Target, uridine kinase from Aquificota: MLKNILSNNLNKKILIMPVGLSGSGKTTLYKEISGDFDIEYISFDSIRIEMFEKKTGKKVKNKEDYREAFRFVSENKIKLLPVAKEKLLKTDKKIVYIDNTNLKRKSRNKFLCVADDFLKIAIFFEPDLKKCINRQFTQNRDKTVPVSVLLEQYRMIEPPELGEFDIIIRKRLKDGENCCNNWSFKRSR

Starting binder, a nanobody (VHH): EVQLVESGGGVVQPGRSLRLSCAASGFVFRYRGLHWVRQAPGKGLEWIGNIFVGGRTNYNPSLKSLVTISRDDSTNTLYLQMNSLRAEDTAIYYCARKFGPGSPPPINLDYWGKGTLVTVSS

Here is the predicted structure of the unmutated complex.
């Protein structure tokens, strides 16, 4: 479904915003499509690493290096949103993927307000607290998220709507299924 | 069944050009990015480049001026144009498709053709 939508709309710029809890599969979806499509990947995590490596010359290789990068950005009061917006506006790639949690309409609008000429696609990873919590305990993960953080994200999440996006694709958190088995589709136009 | 079949190899003189083809079947070609890889005698695999859905390309910097990758989604065919061929370009040339995210090419490629031999000899 998603690959067909992308392949049919490459005459336009496309903005993809996944919306969902930490651990819902947003980065996995990017990785599934990035081998086939030329995508500008934007995330605050990747920008934080990039700015740390550029300004210090050090490489981020592990969790401890990432924590150092996080502290560096925080202590130097480096603003990530302007860098992210610059990447969005300057890219020569047709597809941009914003890999943040994108929980609130205000947060999403920081990107959407400068992307009026884009085909805007939301990927809504349907929030399922039981499944997200269980995944913290049943799988070896590089990034474990405390249950309290997941609960806060669940309270904060505002589902994407067709007034914000041109296309909304819903994905349920299901075991072992590819994305096509869990997709539903709505289009404003 | 996924199949990738290379053709167009042979013996060519240095300085000449050659176009290789890769016929694809068993998958939706227009949804997939594709790669060219070569292996010279006694050497490891060398990534040549890839082409994304929509036609954008990336090349191995050492080969960038010598090669052009293209695709024809209507005939499910991938092409490699090689110019100004040198003896060091003698190799078996493979087309390949990516398995999934992870390791860099060529390790992450899951379906390979049988290859076509190009011999550049004076």
């Amino acid at each position: 479904m998603l690959k067909n939508i992308l392949s049919n709309n490459l005459n336009k710029k496309i903005l993809i915003m996944p919306v969902g809890l930490s651990g819902s599969g947003k980065t996995t979806l990017y990785k599934e499509i990035s081998g086939d499509f030329d995508i500008e990947y934007i995330s605050f995590d990747s920008i934080r690493i990039e700015m740390f490596e550029k300004k210090t010359g050090k490489k981020v290789k592990n969790k401890e290096d990432y924590r150092e990068a996080f502290r560096f950005v925080s202590e130097n009061k480096i603003k990530l949103l302007p860098v992210a917006k610059e990447k969005l506006l300057k890219t020569d790639k047709k597809i941009v993927y914003i890999d943040n949690t994108n929980l609130k309409r205000k947060s999403r609008n920081k990107f959407l307000c400068v992307a009026d000429d884009f085909l805007k696609i939301a990927i809504f990873f349907e929030p399922d607290l039981k499944k997200c919590i269980n995944r913290q305990f049943t799988q070896n993960r590089d990034k474990t998220v405390p249950v309290s953080v997941l609960l806060e994200q669940y309270r904060m999440i505002e589902p994407p709507e067709l007034g914000e996006f041109d296309i909304i694709i819903r994905k349920r958190l299901k075991d072992g299924e590819n994305c096509c088995n869990n997709w539903s589709f709505k289009r404003s136009r | 069944e996924v199949q990738l079949v290379e053709s167009g190899g042979g013996v060519v003189q240095p300085g000449r050009s050659l176009r290789l083809s890769c016929a694809a079947s068993g998958f939706v070609f227009r949804y997939r990015g594709l790669h060219w890889v070569r292996q010279a005698p006694g050497k490891g695999l060398e990534w040549i480049g890839n082409i994304f859905v929509g036609g954008r390309t990336n090349y191995n910097p050492s080969l960038k001026s010598l090669v052009t990758i293209s695709r024809d989604d209507s005939t499910n065919t991938l092409y490699l144009q090689m110019n100004s061929l040198r003896a060091e370009d003698t190799a078996i040339y493979y087309c390949a498709r990516k398995f999934g995210p992870g390791s860099p090419p060529p390790i992450n490629l899951d379906y390979w053709g049988k290859g076509t031999l190009v011999t550049v000899s004076s």

The site spans the target's helical residues K3, N4, S7, N8, K31, E32 and S34 to D36, and loop residues L10, F37 and D38. Numbering is sequential along each chain, not by an antibody scheme. Structures and binding outcomes alike are computed, with nothing measured.

In the binder's CDR1, Y31 lies against target N4 and S7, while R32 and the backbone of G33 engage target D36. In CDR2, F52 and V53 cover target D36 and F37, and R56 pairs with target D38 and D92. In CDR3, K98 and P101 touch target G35 and K31, respectively. Each variant is made from the best design so far, the template, and compared with it.

## Variant 1

What's the binding outcome of Y to P at position 31, G to N at 33 and R to G at 56?

Prediction: A large reduction. The template's Y31 hydrogen-bonds to target N4, G33 to target D36, and R56 forms salt bridges. The variant cannot be placed reliably, so its contacts are unknown, and no single mutation can be blamed.

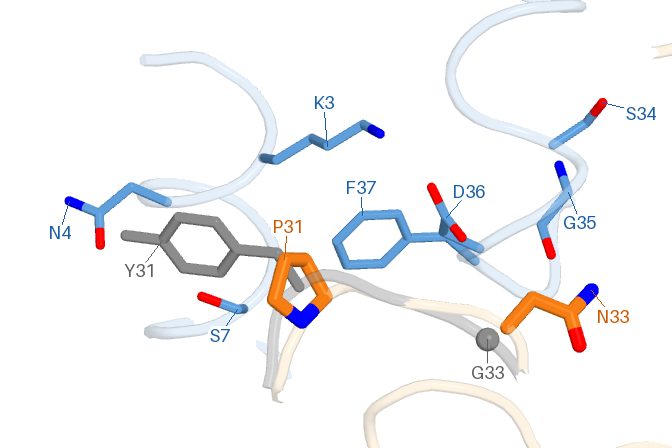
Y to P at 31 and G to N at 33, overlaid on the template's pose, with old side chains gray, new ones orange and target residues, including N4 and D36, blue. Here and below, any dashes link polar atoms that lie close in one sampled model; the text counts only contacts that most of the models share.

## Variant 2

Is binding lower or higher after Y to R at position 31 and G to L at 33?

Prediction: Much lower. No dependable pose emerges. Arginine may be repelled by target K3, or leucine may crowd the backbone's approach to target D36.

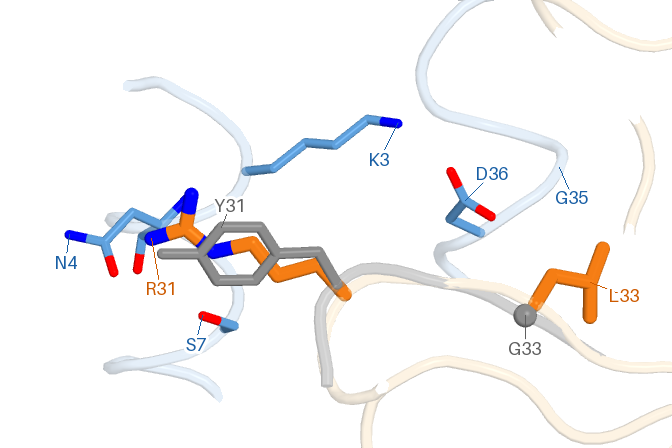
Y to R at 31 and G to L at 33, overlaid on the template's pose near target K3, N4 and D36.

## Variant 3

Would Y to L at position 31 disrupt binding?

Prediction: No, it enhances binding. Leucine gives up tyrosine's hydrogen bond to target N4 and its contact with S7, resting instead against target K3 and N4. A compact nonpolar side chain may fit this helix surface better. This variant becomes the template.

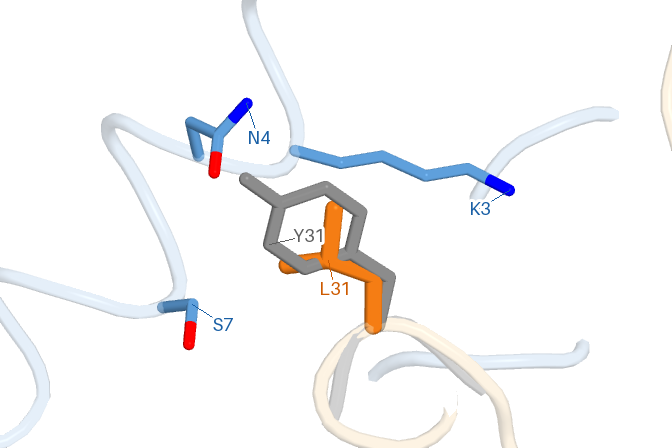
Y to L at 31, beside target K3, N4 and S7.

## Variant 4

Can the variant with F to G at position 52 out-bind the template?

Prediction: No, it falls far short. The template's ring lies across target G35 to D38, and without it the binder finds no convincing placement. That broad surface probably anchors CDR2.

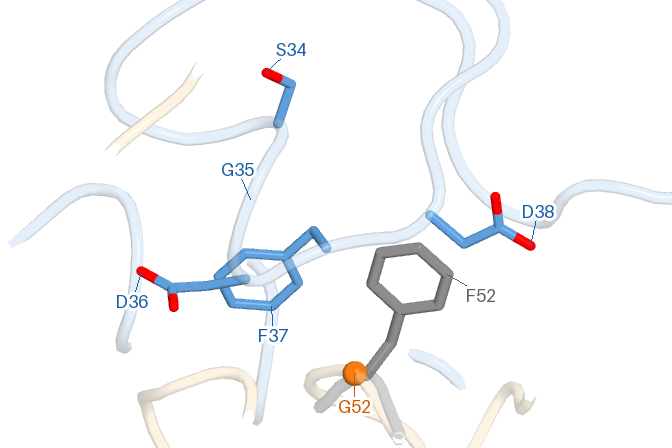
F to G at 52, overlaid on the template's pose beside target G35 to D38.

## Variant 5

What happens to binding when the binder carries R to H at position 32 and F to S at 52?

Prediction: It probably deteriorates sharply. The mutations remove the arginine paired with target D36 and the ring covering target G35 to D38, and the new pose is uncertain. Given variant 4, losing the ring may be explanation enough.

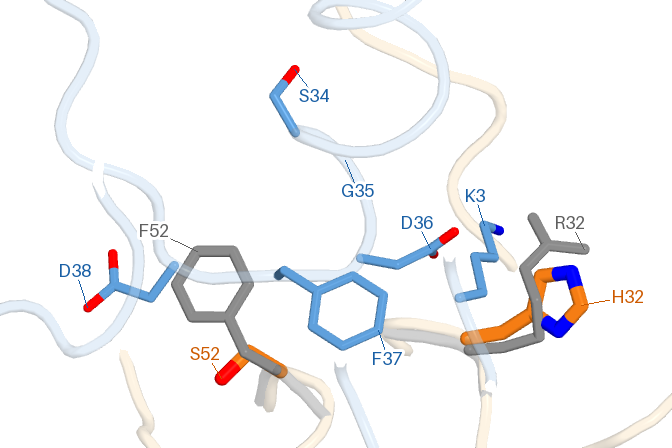
F to S at 52 and R to H at 32, with target K3 and G35 to D38.

## Variant 6

Will the target be bound less tightly after L to F at position 31, R to Y at 32 and G to N at 33?

Prediction: Yes, far less tightly. In the template, this CDR1 stretch meets target K3, N4 and D36; the variant has no trustworthy pose. Crowding at 33 is plausible, but the mutations' effects cannot be separated.

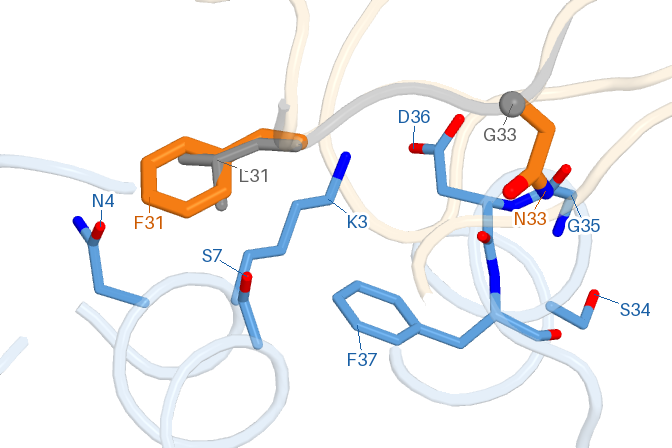
L to F at 31 and G to N at 33, overlaid on the template's pose near target K3, N4 and D36.

## Variant 7

What's the binding outcome of R to Y at position 32, F to Y at 52 and R to Y at 56?

Prediction: A large reduction. Y52 keeps phenylalanine's contacts, but Y32 only grazes target K3 and D36, and Y56 only brushes target D38 and K94. The likely cost is trading salt-bridging arginines for bulky rings that offer little in return.

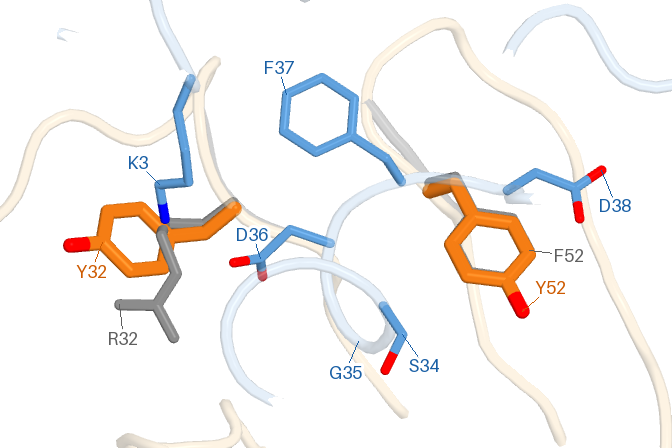
F to Y at 52 and R to Y at 32, with target K3 and G35 to D38.

## Variant 8

Is binding lower or higher after G to P at position 33?

Prediction: Much lower. Glycine's backbone hydrogen-bonds to target D36. Proline has no amide hydrogen to donate and restricts the backbone, so it probably breaks that bond, though no reliable pose confirms this.

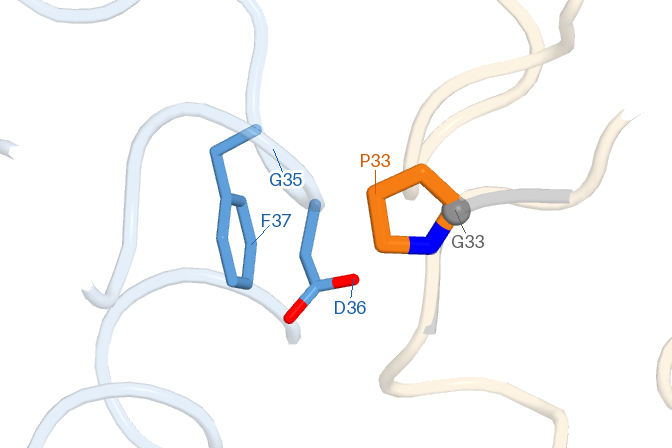
G to P at 33, overlaid on the template's pose beside target G35, D36 and F37.

## Variant 9

Would L to N at position 31, F to H at 52 and R to D at 56 disrupt binding?

Prediction: Yes, severely. Two nonpolar packing residues turn polar, and a negative charge replaces the partner of target D38 and D92. Poorer packing and repulsion are both plausible, but the variant's placement is unresolved.

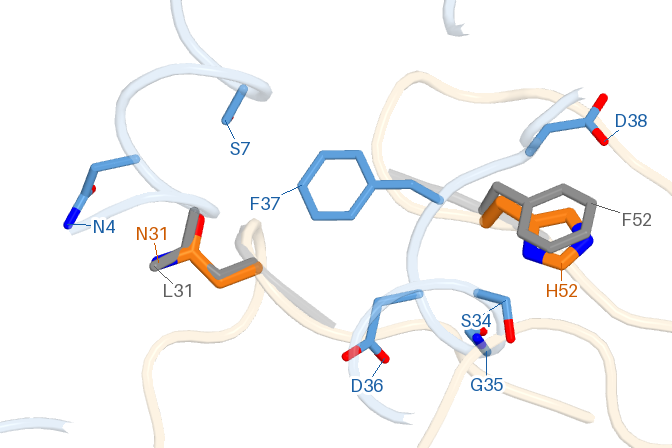
F to H at 52 and L to N at 31, overlaid on the template's pose near target N4 and G35 to D38.

## Variant 10

Can the variant with G to A at position 33 and F to Y at 52 out-bind the template?

Prediction: No, it roughly ties. Alanine keeps the backbone bond to target D36 and adds packing there. Tyrosine still covers target D36 to D38 but loses G35. Both conservative mutations seem tolerated, and the template stays.

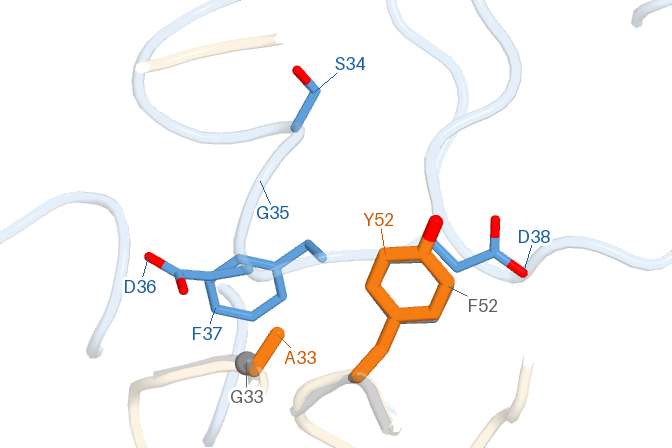
F to Y at 52 and G to A at 33, beside target G35 to D38.

## Variant 11

What happens to binding when the binder carries G to A at position 33 and R to S at 56?

Prediction: It probably improves. Alanine again nestles against target D36. Serine gives up the salt bridges to target D38 and D92, but stays against D38 and hydrogen-bonds to it. A short polar group may suit this spot better than a long flexible one, although serine is not tested alone. Both mutations enter the template.

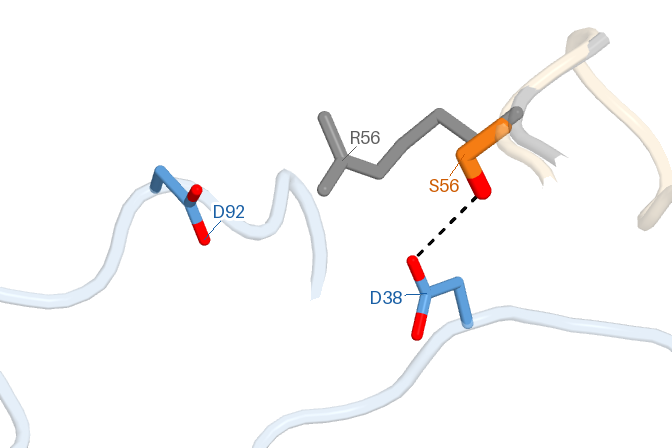
R to S at 56, with target D38 and D92.

## Variant 12

Will the target be bound less tightly after N to K at position 58?

Prediction: No, about equally tightly. This CDR2 asparagine has no lasting target contact. Lysine comes near the like charge of target K93, apparently at little cost. The template keeps N58.

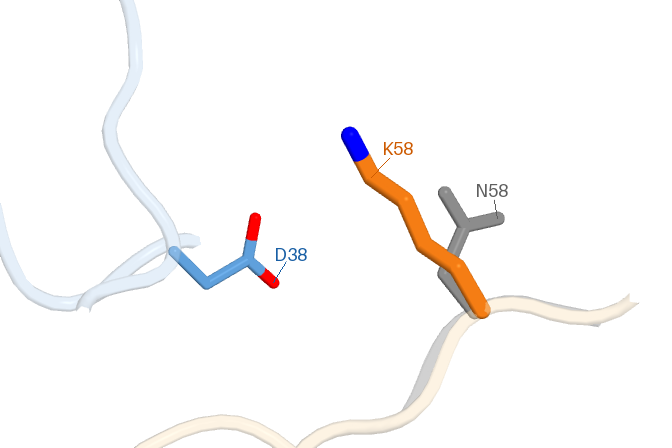
N to K at 58, with target D38.

## Variant 13

What's the binding outcome of K to R at position 98, F to G at 99 and N to G at 108?

Prediction: An improvement. K98 skims target K31 and G35, R98 skims only G35, and positions 99 and 108 make no persistent target contact before or after. The contacts do not explain the gain. All three CDR3 mutations join the template.

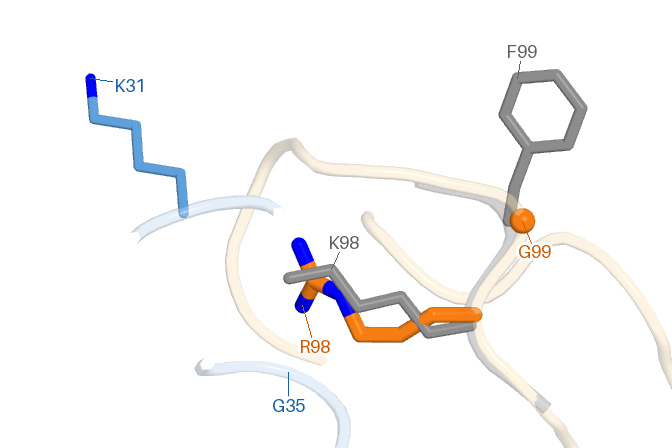
K to R at 98 and F to G at 99, with target K31 and G35.

## Variant 14

Is binding lower or higher after A to G at position 33 and R to K at 98?

Prediction: Neither; essentially the same. Glycine loses alanine's packing against target D36 but keeps the backbone bond. Position 98 loses its light touch on target G35, which binder F52 now contacts. Neither A33 nor R98 seems essential, though the template retains both.

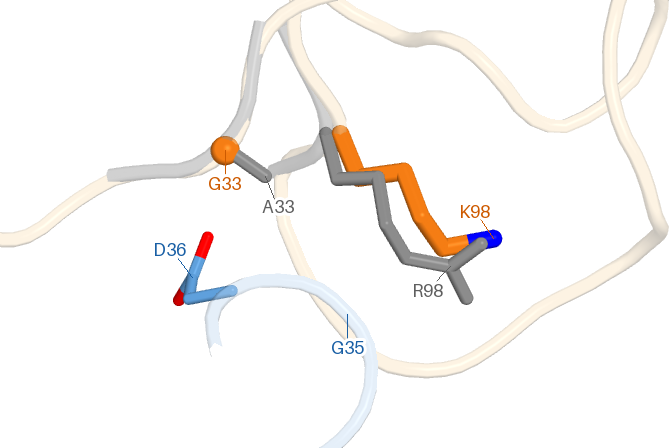
A to G at 33 and R to K at 98, with target G35 and D36.

## Variant 15

Would V to T at position 28, R to H at 32 and P to G at 101 disrupt binding?

Prediction: No, binding looks undisturbed. Position 28 stays out of steady contact. H32 lacks the salt bridge and only grazes target D36, G101 loses proline's packing against target K31 and E32, and binder R98 settles onto target G35. The salt bridge appears dispensable here, which points to position 52 as the trouble in variant 5. The template is unchanged.

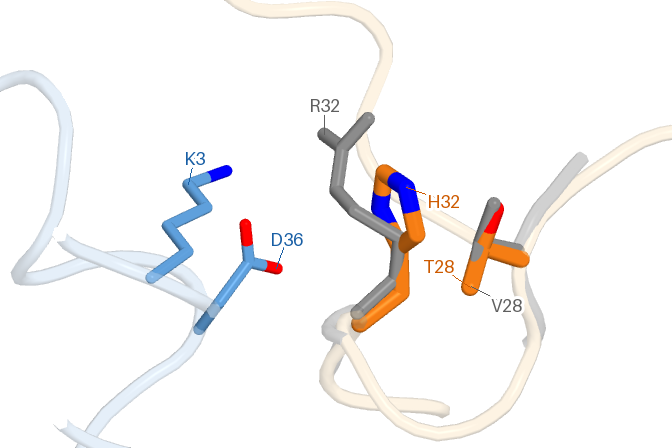
R to H at 32 and V to T at 28, with target K3 and D36.

## The final design

The best design is variant 13, predicted to bind far better than the start. It carries L31, A33, S56, R98, G99 and G108.

Final sequence: EVQLVESGGGVVQPGRSLRLSCAASGFVFRLRALHWVRQAPGKGLEWIGNIFVGGSTNYNPSLKSLVTISRDDSTNTLYLQMNSLRAEDTAIYYCARRGGPGSPPPIGLDYWGKGTLVTVSS

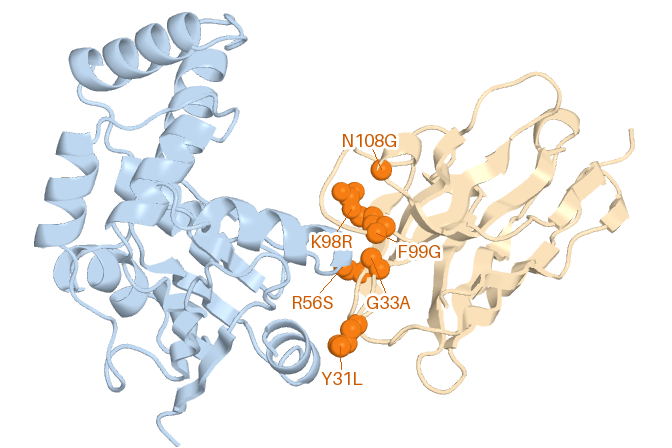
The final complex, with the target pale blue, the binder pale orange and side chains that differ from the start as orange spheres.

## What this target wants

The confidently modelled final interface centres on target D36 to D38. The predictions favor backbone hydrogen bonds to target D36 from binder positions 33 and 53, with glycine or alanine at 33, phenylalanine or tyrosine at 52, and a short polar serine at 56 facing target D38.

At the target's N-terminal helix, they favor leucine over tyrosine at binder position 31, while binder R30 hydrogen-bonds to target N4 and S7. Binder R30 and V53 are never varied, so their preferences are unknown. R32 and P101 make contacts but appear replaceable in at least one combination, and the CDR3 mutations are favored as a group.

The predictions argue against proline at 33 and against removing the ring at 52. Larger residues at 33, tyrosines at 32 and 56, and an acid at 56 also look best avoided, though that evidence comes only from combined mutations.